Interviewer: How does a nanobody grip a surface where acidic, basic and greasy side chains sit close together? The target here is a pentatricopeptide repeat-containing protein from Sapindales.

The target sequence: MSMVGDGFVVFSAILRRGFNLDVMTFTHLIKGLFTKGRPMEATRLLNKMIVFGCRPDVVTFATLIHGLCRSDNPIVALELHEHVVNGNSKYGVTCKPNIVWYGSIIDGLCKDGFTDKAKELFSKMKGNGCW

The starting nanobody: QVQLQESGGGLVQAGGSLRLTCALSERTLYISIVGWFRQPPGKEREFVASLRWRRGTTHYTDSVKGRFTISRDNAENTLYLQMNSLKTEDTAVYYCAASEQTRALREEDYDYWGQGTQVTVSS

This is the structural model for those sequences.
């Protein structure tokens, strides 16, 4: 993190304070938004994490995936999953999802009638050794 | 951003029926609840009915239960309000609304609004 001229002393303090917000704090805020029934706000908070210089981790993404599936948003969850596992995502990380993560999305897709997408994801889960 | 457009309003005699239609401009994966509100003359806008977009669960204000039915057509991306046994007290501007929240009971819980359609029930 670097500071450049003009009045950025105050801005640098904001950035340092934002940089000091940790992944756990954002993940708790995300979980709280799901509990309040605000799933899309929870998803948008992910972008705010990145802007504040806080990098999401596997717990952050698992929290989002779980909350989206429980709020009847399995397609949004699938889209997020694909960004996380494919590298070069805008989130700057890749993660290896666990079986609970895959199971949540597969169950949600099945309940919403997206059986082709569910079957495809199940095959990817088996191919990645996640049982 | 989703756009909502109501139609089907008009003048109807008490005891009559109308069906309101709300077209949503796009398939919206982030909309959880859709509903109808109304604003009677000289009064604040009030809740009428809501529907969970994917599950179809409905909720109605007491004054319209048994007379009004909220429904949807997923293929057409359309919300309906069938209004039967209309009373003069049902006269209002009716608004279609949508929310990203999974619990939306109050006007402030809705994120997207149509422009409204007038329903006038004459005695």
């Amino acid at each position: 993190m670097s500071m450049v001229g003009d009045g950025f002393v105050v801005f640098s303090a904001i950035l340092r304070r934002g940089f000091n917000l940790d992944v756990m704090t954002f993940t708790h805020l995300i979980k709280g938004l799901f509990t309040k029934g605000r799933p899309m706000e929870a998803t948008r908070l992910l972008n705010k994490m990145i802007v504040f210089g806080c990098r999401p981790d596997v717990v952050t993404f698992a929290t989002l995936i779980h909350g989206l599936c429980r709020s009847d948003n399995p397609i949004v969850a699938l889209e997020l999953h694909e960004h996380v596992v494919n590298g070069n995502s805008k989130y700057g990380v890749t993660c290896k999802p666990n079986i609970v993560w895959y199971g949540s999305i597969i169950d949600g897709l099945c309940k919403d009638g997206f059986t082709d997408k569910a079957k495809e994801l199940f095959s990817k889960m088996k191919g990645n050794g996640c049982w | 951003q989703v756009q909502l457009q109501e139609s089907g309003g008009g003048l109807v005699q008490a005891g009559g029926s109308l069906r309101l239609t709300c077209a949503l401009s796009e398939r919206t994966l982030y909309i959880s609840i859709v509903g109808w509100f109304r604003q009677p003359p000289g009064k604040e806008r009030e809740f009428v009915a809501s529907l969970r977009w994917r599950r179809g669960t409905t909720h109605y204000t007491d004054s319209v239960k048994g007379r009004f039915t909220i429904s949807r057509d997923n293929a057409e991306n359309t919300l309906y309000l069938q209004m039967n046994s209309l009373k003069t007290e049902d006269t209002a501007v009716y608004y279609c609304a949508a929310s990203e929240q999974t619990r939306a009971l109050r006007e402030e819980d809705y994120d997207y609004w149509g422009q409204g359609t007038q329903v006038t029930v004459s005695s």

Designer: Its binding loops, CDR1 to CDR3, have to suit both the local charge and the shape. All structures and binding outcomes here are computed, not measured. Numbering runs sequentially along each chain, not by an antibody scheme.

Interviewer: What does T102→F do in CDR3?

Designer: Predicted binding is greatly reduced. The binder's T102 rests against target P39 and makes a backbone-to-backbone hydrogen bond with target G37. With phenylalanine, no reliable binding arrangement emerges, perhaps because the ring is too bulky there.

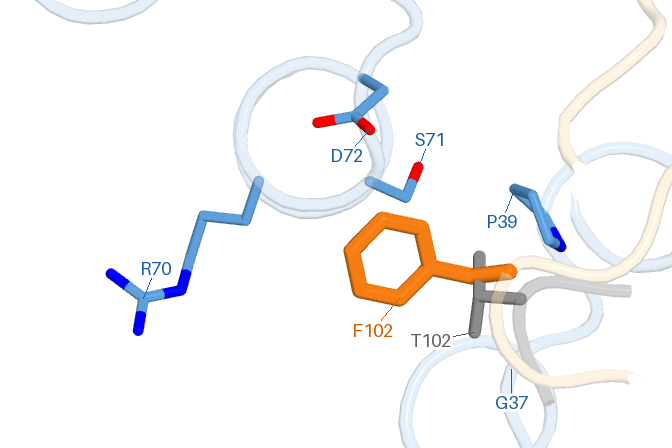
T102→F, with the old side chain gray, the new one orange, and target G37, P39, S71 and D72 blue. The close-ups each come from a single predicted structure, whose polar contacts are dashed; a bond that most other predictions lack is treated as absent in the text.

Interviewer: And Y30→F + Q101→T, in CDR1 and CDR3?

Designer: That variant is a much poorer predicted binder. The original tyrosine lies against target M40, and the glutamine against target R38. The variant cannot be placed with confidence, and neither mutation can be blamed alone.

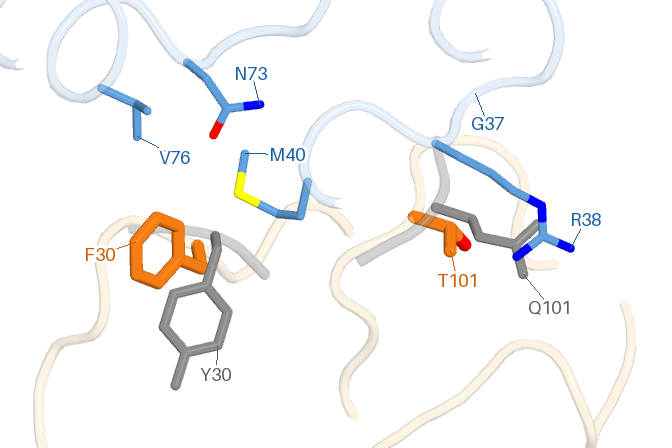
Y30→F + Q101→T, with target R38, M40 and V76.

Interviewer: What about R54→D in CDR2?

Designer: It sharply reduces predicted binding. The arginine hydrogen-bonds to target N73 and the backbone of target D72. The new pose is uncertain, but an aspartate would plausibly be repelled by that acidic neighbor.

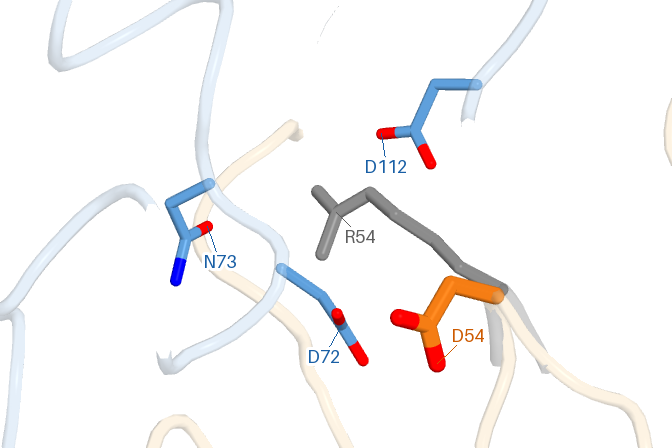
R54→D laid onto the earlier design's pose, with target D72, N73 and D112.

Interviewer: How does Q101→R + T102→L fare in CDR3?

Designer: Predicted binding is improved, and this becomes the running best. Leucine keeps the backbone bond to target G37 and sits against target G37 and S71 instead of P39. Arginine, like the glutamine before it, lies along target R38, despite their shared positive charge. Packing may outweigh repulsion, but the credit belongs to the pair.

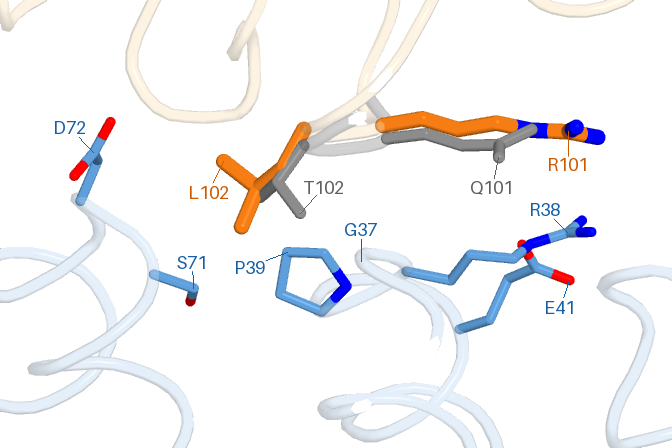
Q101→R + T102→L, with target G37, R38, P39 and S71.

Interviewer: What happens with L29→R in CDR1?

Designer: It gives a poorer predicted binder. Arginine forms a salt bridge with target E79 but gives up leucine's contacts with target I75 and V76. The charge pair apparently does not repay leaving that hydrophobic patch.

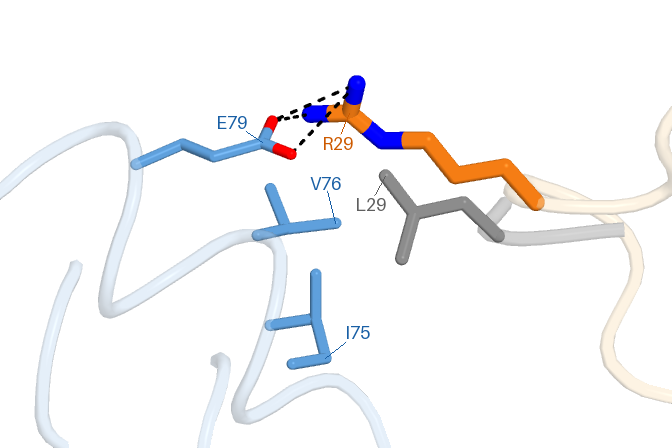
L29→R, with target I75, V76 and E79.

Interviewer: And L102→N + R103→N in CDR3?

Designer: Predicted binding is reduced. The binder's N102 retains the backbone bond to target G37 but loses contact with target S71. Its N103 only grazes the surface, where arginine hydrogen-bonds to the backbone of target T35 and K36. Either loss could matter.

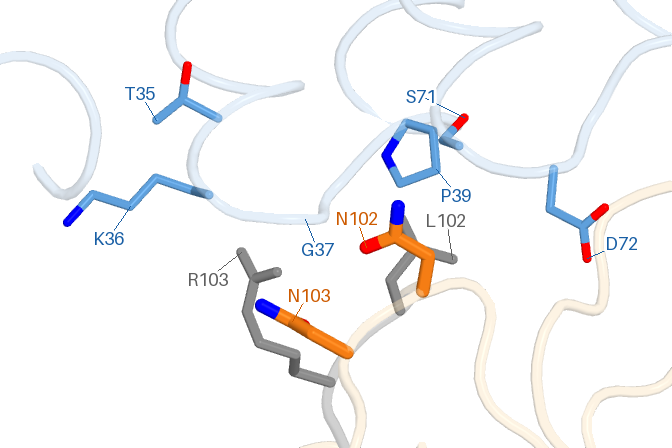
L102→N + R103→N, with target T35, K36, G37 and S71.

Interviewer: What does R101→G do in that loop?

Designer: Predicted binding is greatly reduced, and no dependable pose remains. Glycine removes the side chain lying against target R38 and makes the backbone more flexible, so the loop may lose both contact and shape.

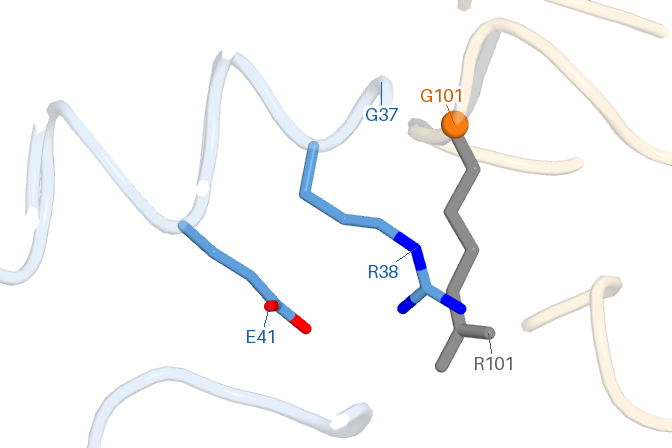
R101→G, with target G37, R38 and E41.

Interviewer: How about L29→H in CDR1?

Designer: This is a better predicted binder, and the mutation is carried forward. Leucine touches target I75 and V76, whereas histidine keeps only I75. The contacts do not explain the gain.

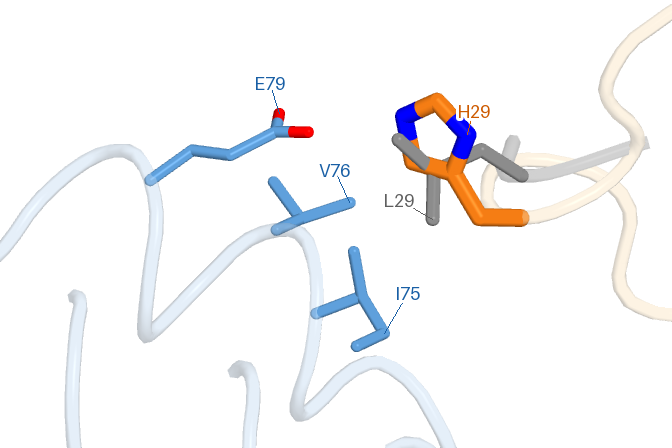
L29→H, with target I75, V76 and E79.

Interviewer: And R27→Y, also in CDR1?

Designer: It improves predicted binding and joins the running best. Arginine scarcely reaches target E79, while tyrosine lies against it and forms a hydrogen bond. A rigid ring may present a polar group there more steadily than a flexible charged chain does.

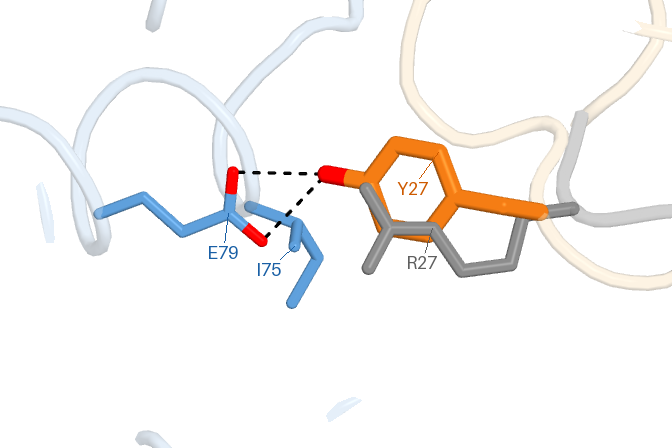
R27→Y, with target I75 and E79.

Interviewer: What comes of Y30→F + R54→K, in CDR1 and CDR2?

Designer: A far poorer predicted binder. Phenylalanine still meets target M40. In the running best, the binder's R54 now contacts target F114 and forms a salt bridge with target D112. Lysine loses both, though it keeps the bond to the target's D72 backbone. The binder's R101 also loses its contact with target R38. Arginine's broader charged tip may matter, but the two mutations are not separated.

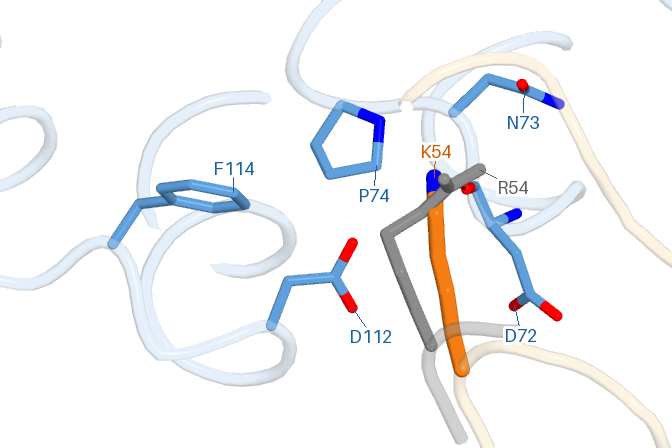
R54→K, with target D72, D112 and F114.

Interviewer: What about S32→T in CDR1?

Designer: Predicted binding is essentially unchanged, so serine stays. It brushes target S71 and N73, while threonine rests on target D72, an added contact with no evident benefit.

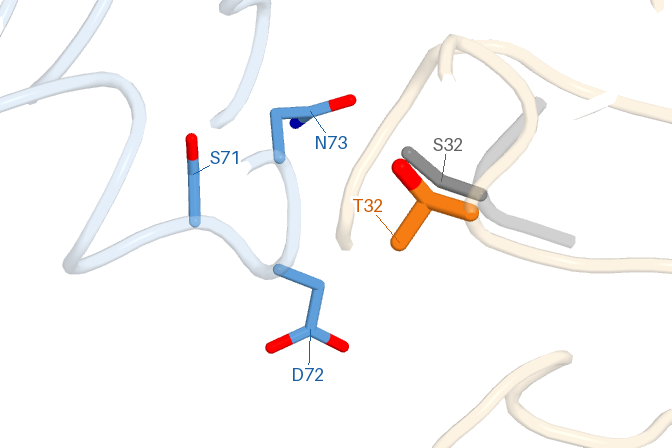
S32→T, with target S71, D72 and N73.

Interviewer: And Y27→K in the same loop?

Designer: Predicted binding is reduced. Tyrosine's hydrogen bond and packing with target E79 disappear, and lysine finds no lasting partner. As with the original arginine, opposite charge alone seems insufficient.

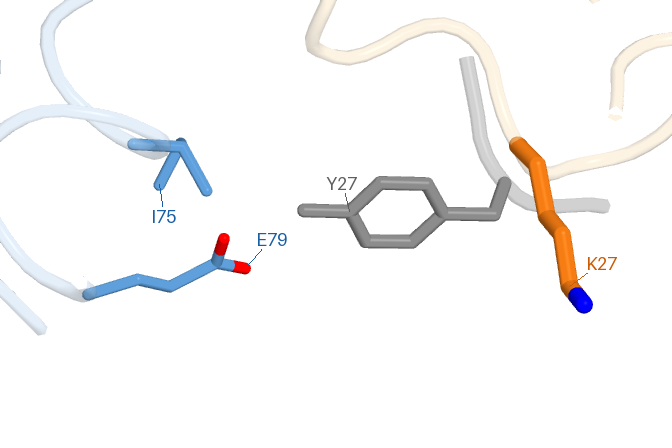
Y27→K, with target I75 and E79.

Interviewer: How does H29→F + R101→N fare, in CDR1 and CDR3?

Designer: It is a much poorer predicted binder. In the running best, histidine touches target I75 and now F114 as well, while arginine lies along target R38. The variant has no trustworthy pose, so the cause remains unresolved.

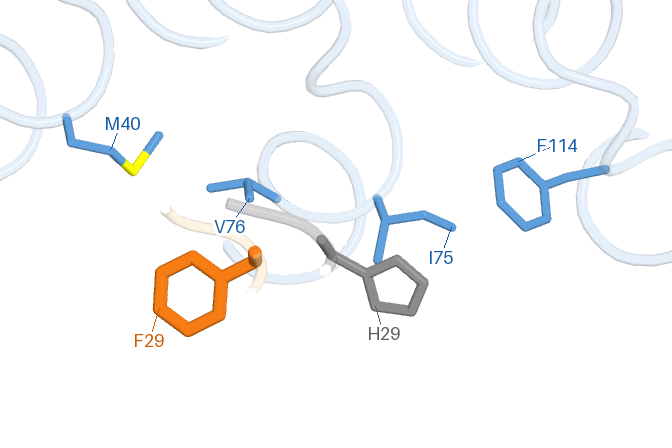
H29→F, with target M40, I75, V76 and F114.

Interviewer: What about R55→G + D109→Y, in CDR2 and CDR3?

Designer: Predicted binding is sharply reduced, with no convincing placement on the target. The binder's R55 forms salt bridges with target D72 and D112, whereas its D109 has no stable contact. Losing the bridges is the likelier cause, though neither mutation is seen alone.

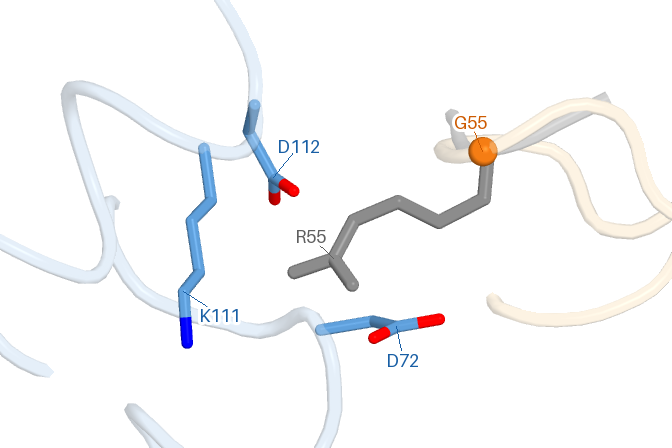
R55→G laid onto the earlier design's pose, with target D72, K111 and D112.

Interviewer: What does H29→I do in CDR1?

Designer: It greatly reduces predicted binding. Isoleucine contacts target I75 and V76 in place of I75 and F114. The binder's Y30 gains contact with target V76, but its Y27 loses the hydrogen bond to target E79. Branching close to the backbone may shift the loop at a neighbor's expense.

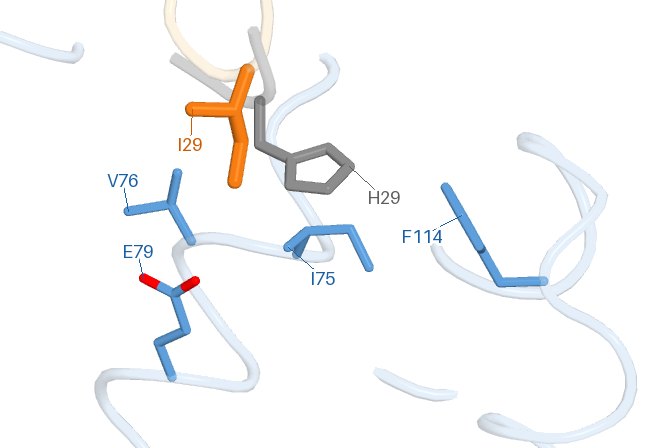
H29→I, with target I75, V76, E79 and F114.

Interviewer: And Y30→F + Y112→R, in CDR1 and CDR3?

Designer: That makes a far poorer predicted binder. Phenylalanine preserves the contact with target M40, and binder position 112 has no steady contact before or after. Elsewhere, binder Y27 loses its hydrogen bond to target E79, and binder R54 its salt bridge with target D112. The harm looks indirect and cannot be assigned to one mutation.

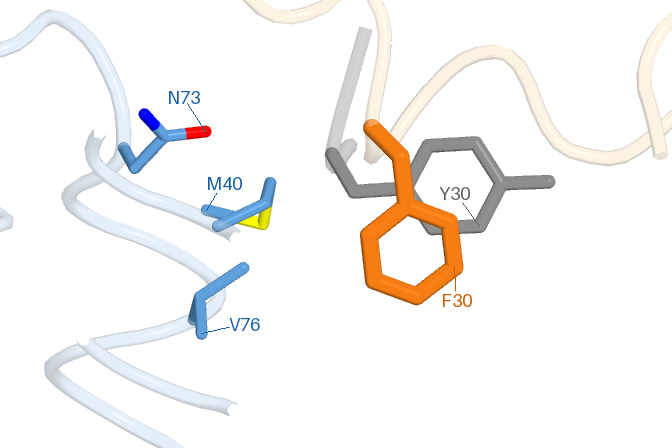
Y30→F, with target M40, N73 and V76.

Interviewer: Which design is best overall?

Designer: The one carrying R27→Y + L29→H + Q101→R + T102→L. It is a much better predicted binder than the start, with moderate confidence in its modelled interface.

Its sequence: QVQLQESGGGLVQAGGSLRLTCALSEYTHYISIVGWFRQPPGKEREFVASLRWRRGTTHYTDSVKGRFTISRDNAENTLYLQMNSLKTEDTAVYYCAASERLRALREEDYDYWGQGTQVTVSS

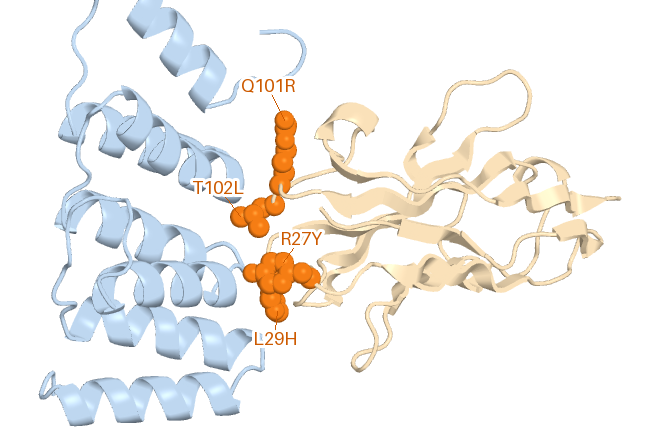
The whole final complex, with the target pale blue, the binder pale orange, and side chains that differ from the start as orange spheres.

Interviewer: So what does this target want from a binder?

Designer: The predictions favor arginines at binder positions 52, 54 and 55, facing the acidic patch of target D72 and D112. In CDR1, they favor tyrosine at 27, hydrogen-bonded to target E79, and histidine at 29, against target I75 and F114. Binder Y30 covers target M40. Every variant with phenylalanine there fares badly, though each carries another mutation too.

In CDR3, the favored design keeps E100 paired with target R44 and R103 bonded to the target backbone. It combines arginine at 101, along target R38, with leucine at 102, whose backbone bonds to target G37.

On the binder, the predictions argue against aspartate at 54, glycine at 101, phenylalanine at 102, arginine or isoleucine at 29, and flexible positive side chains at 27. Matching charge seems most useful at the target's acidic patch, while elsewhere shape and well-placed hydrogen bonds appear to count for more.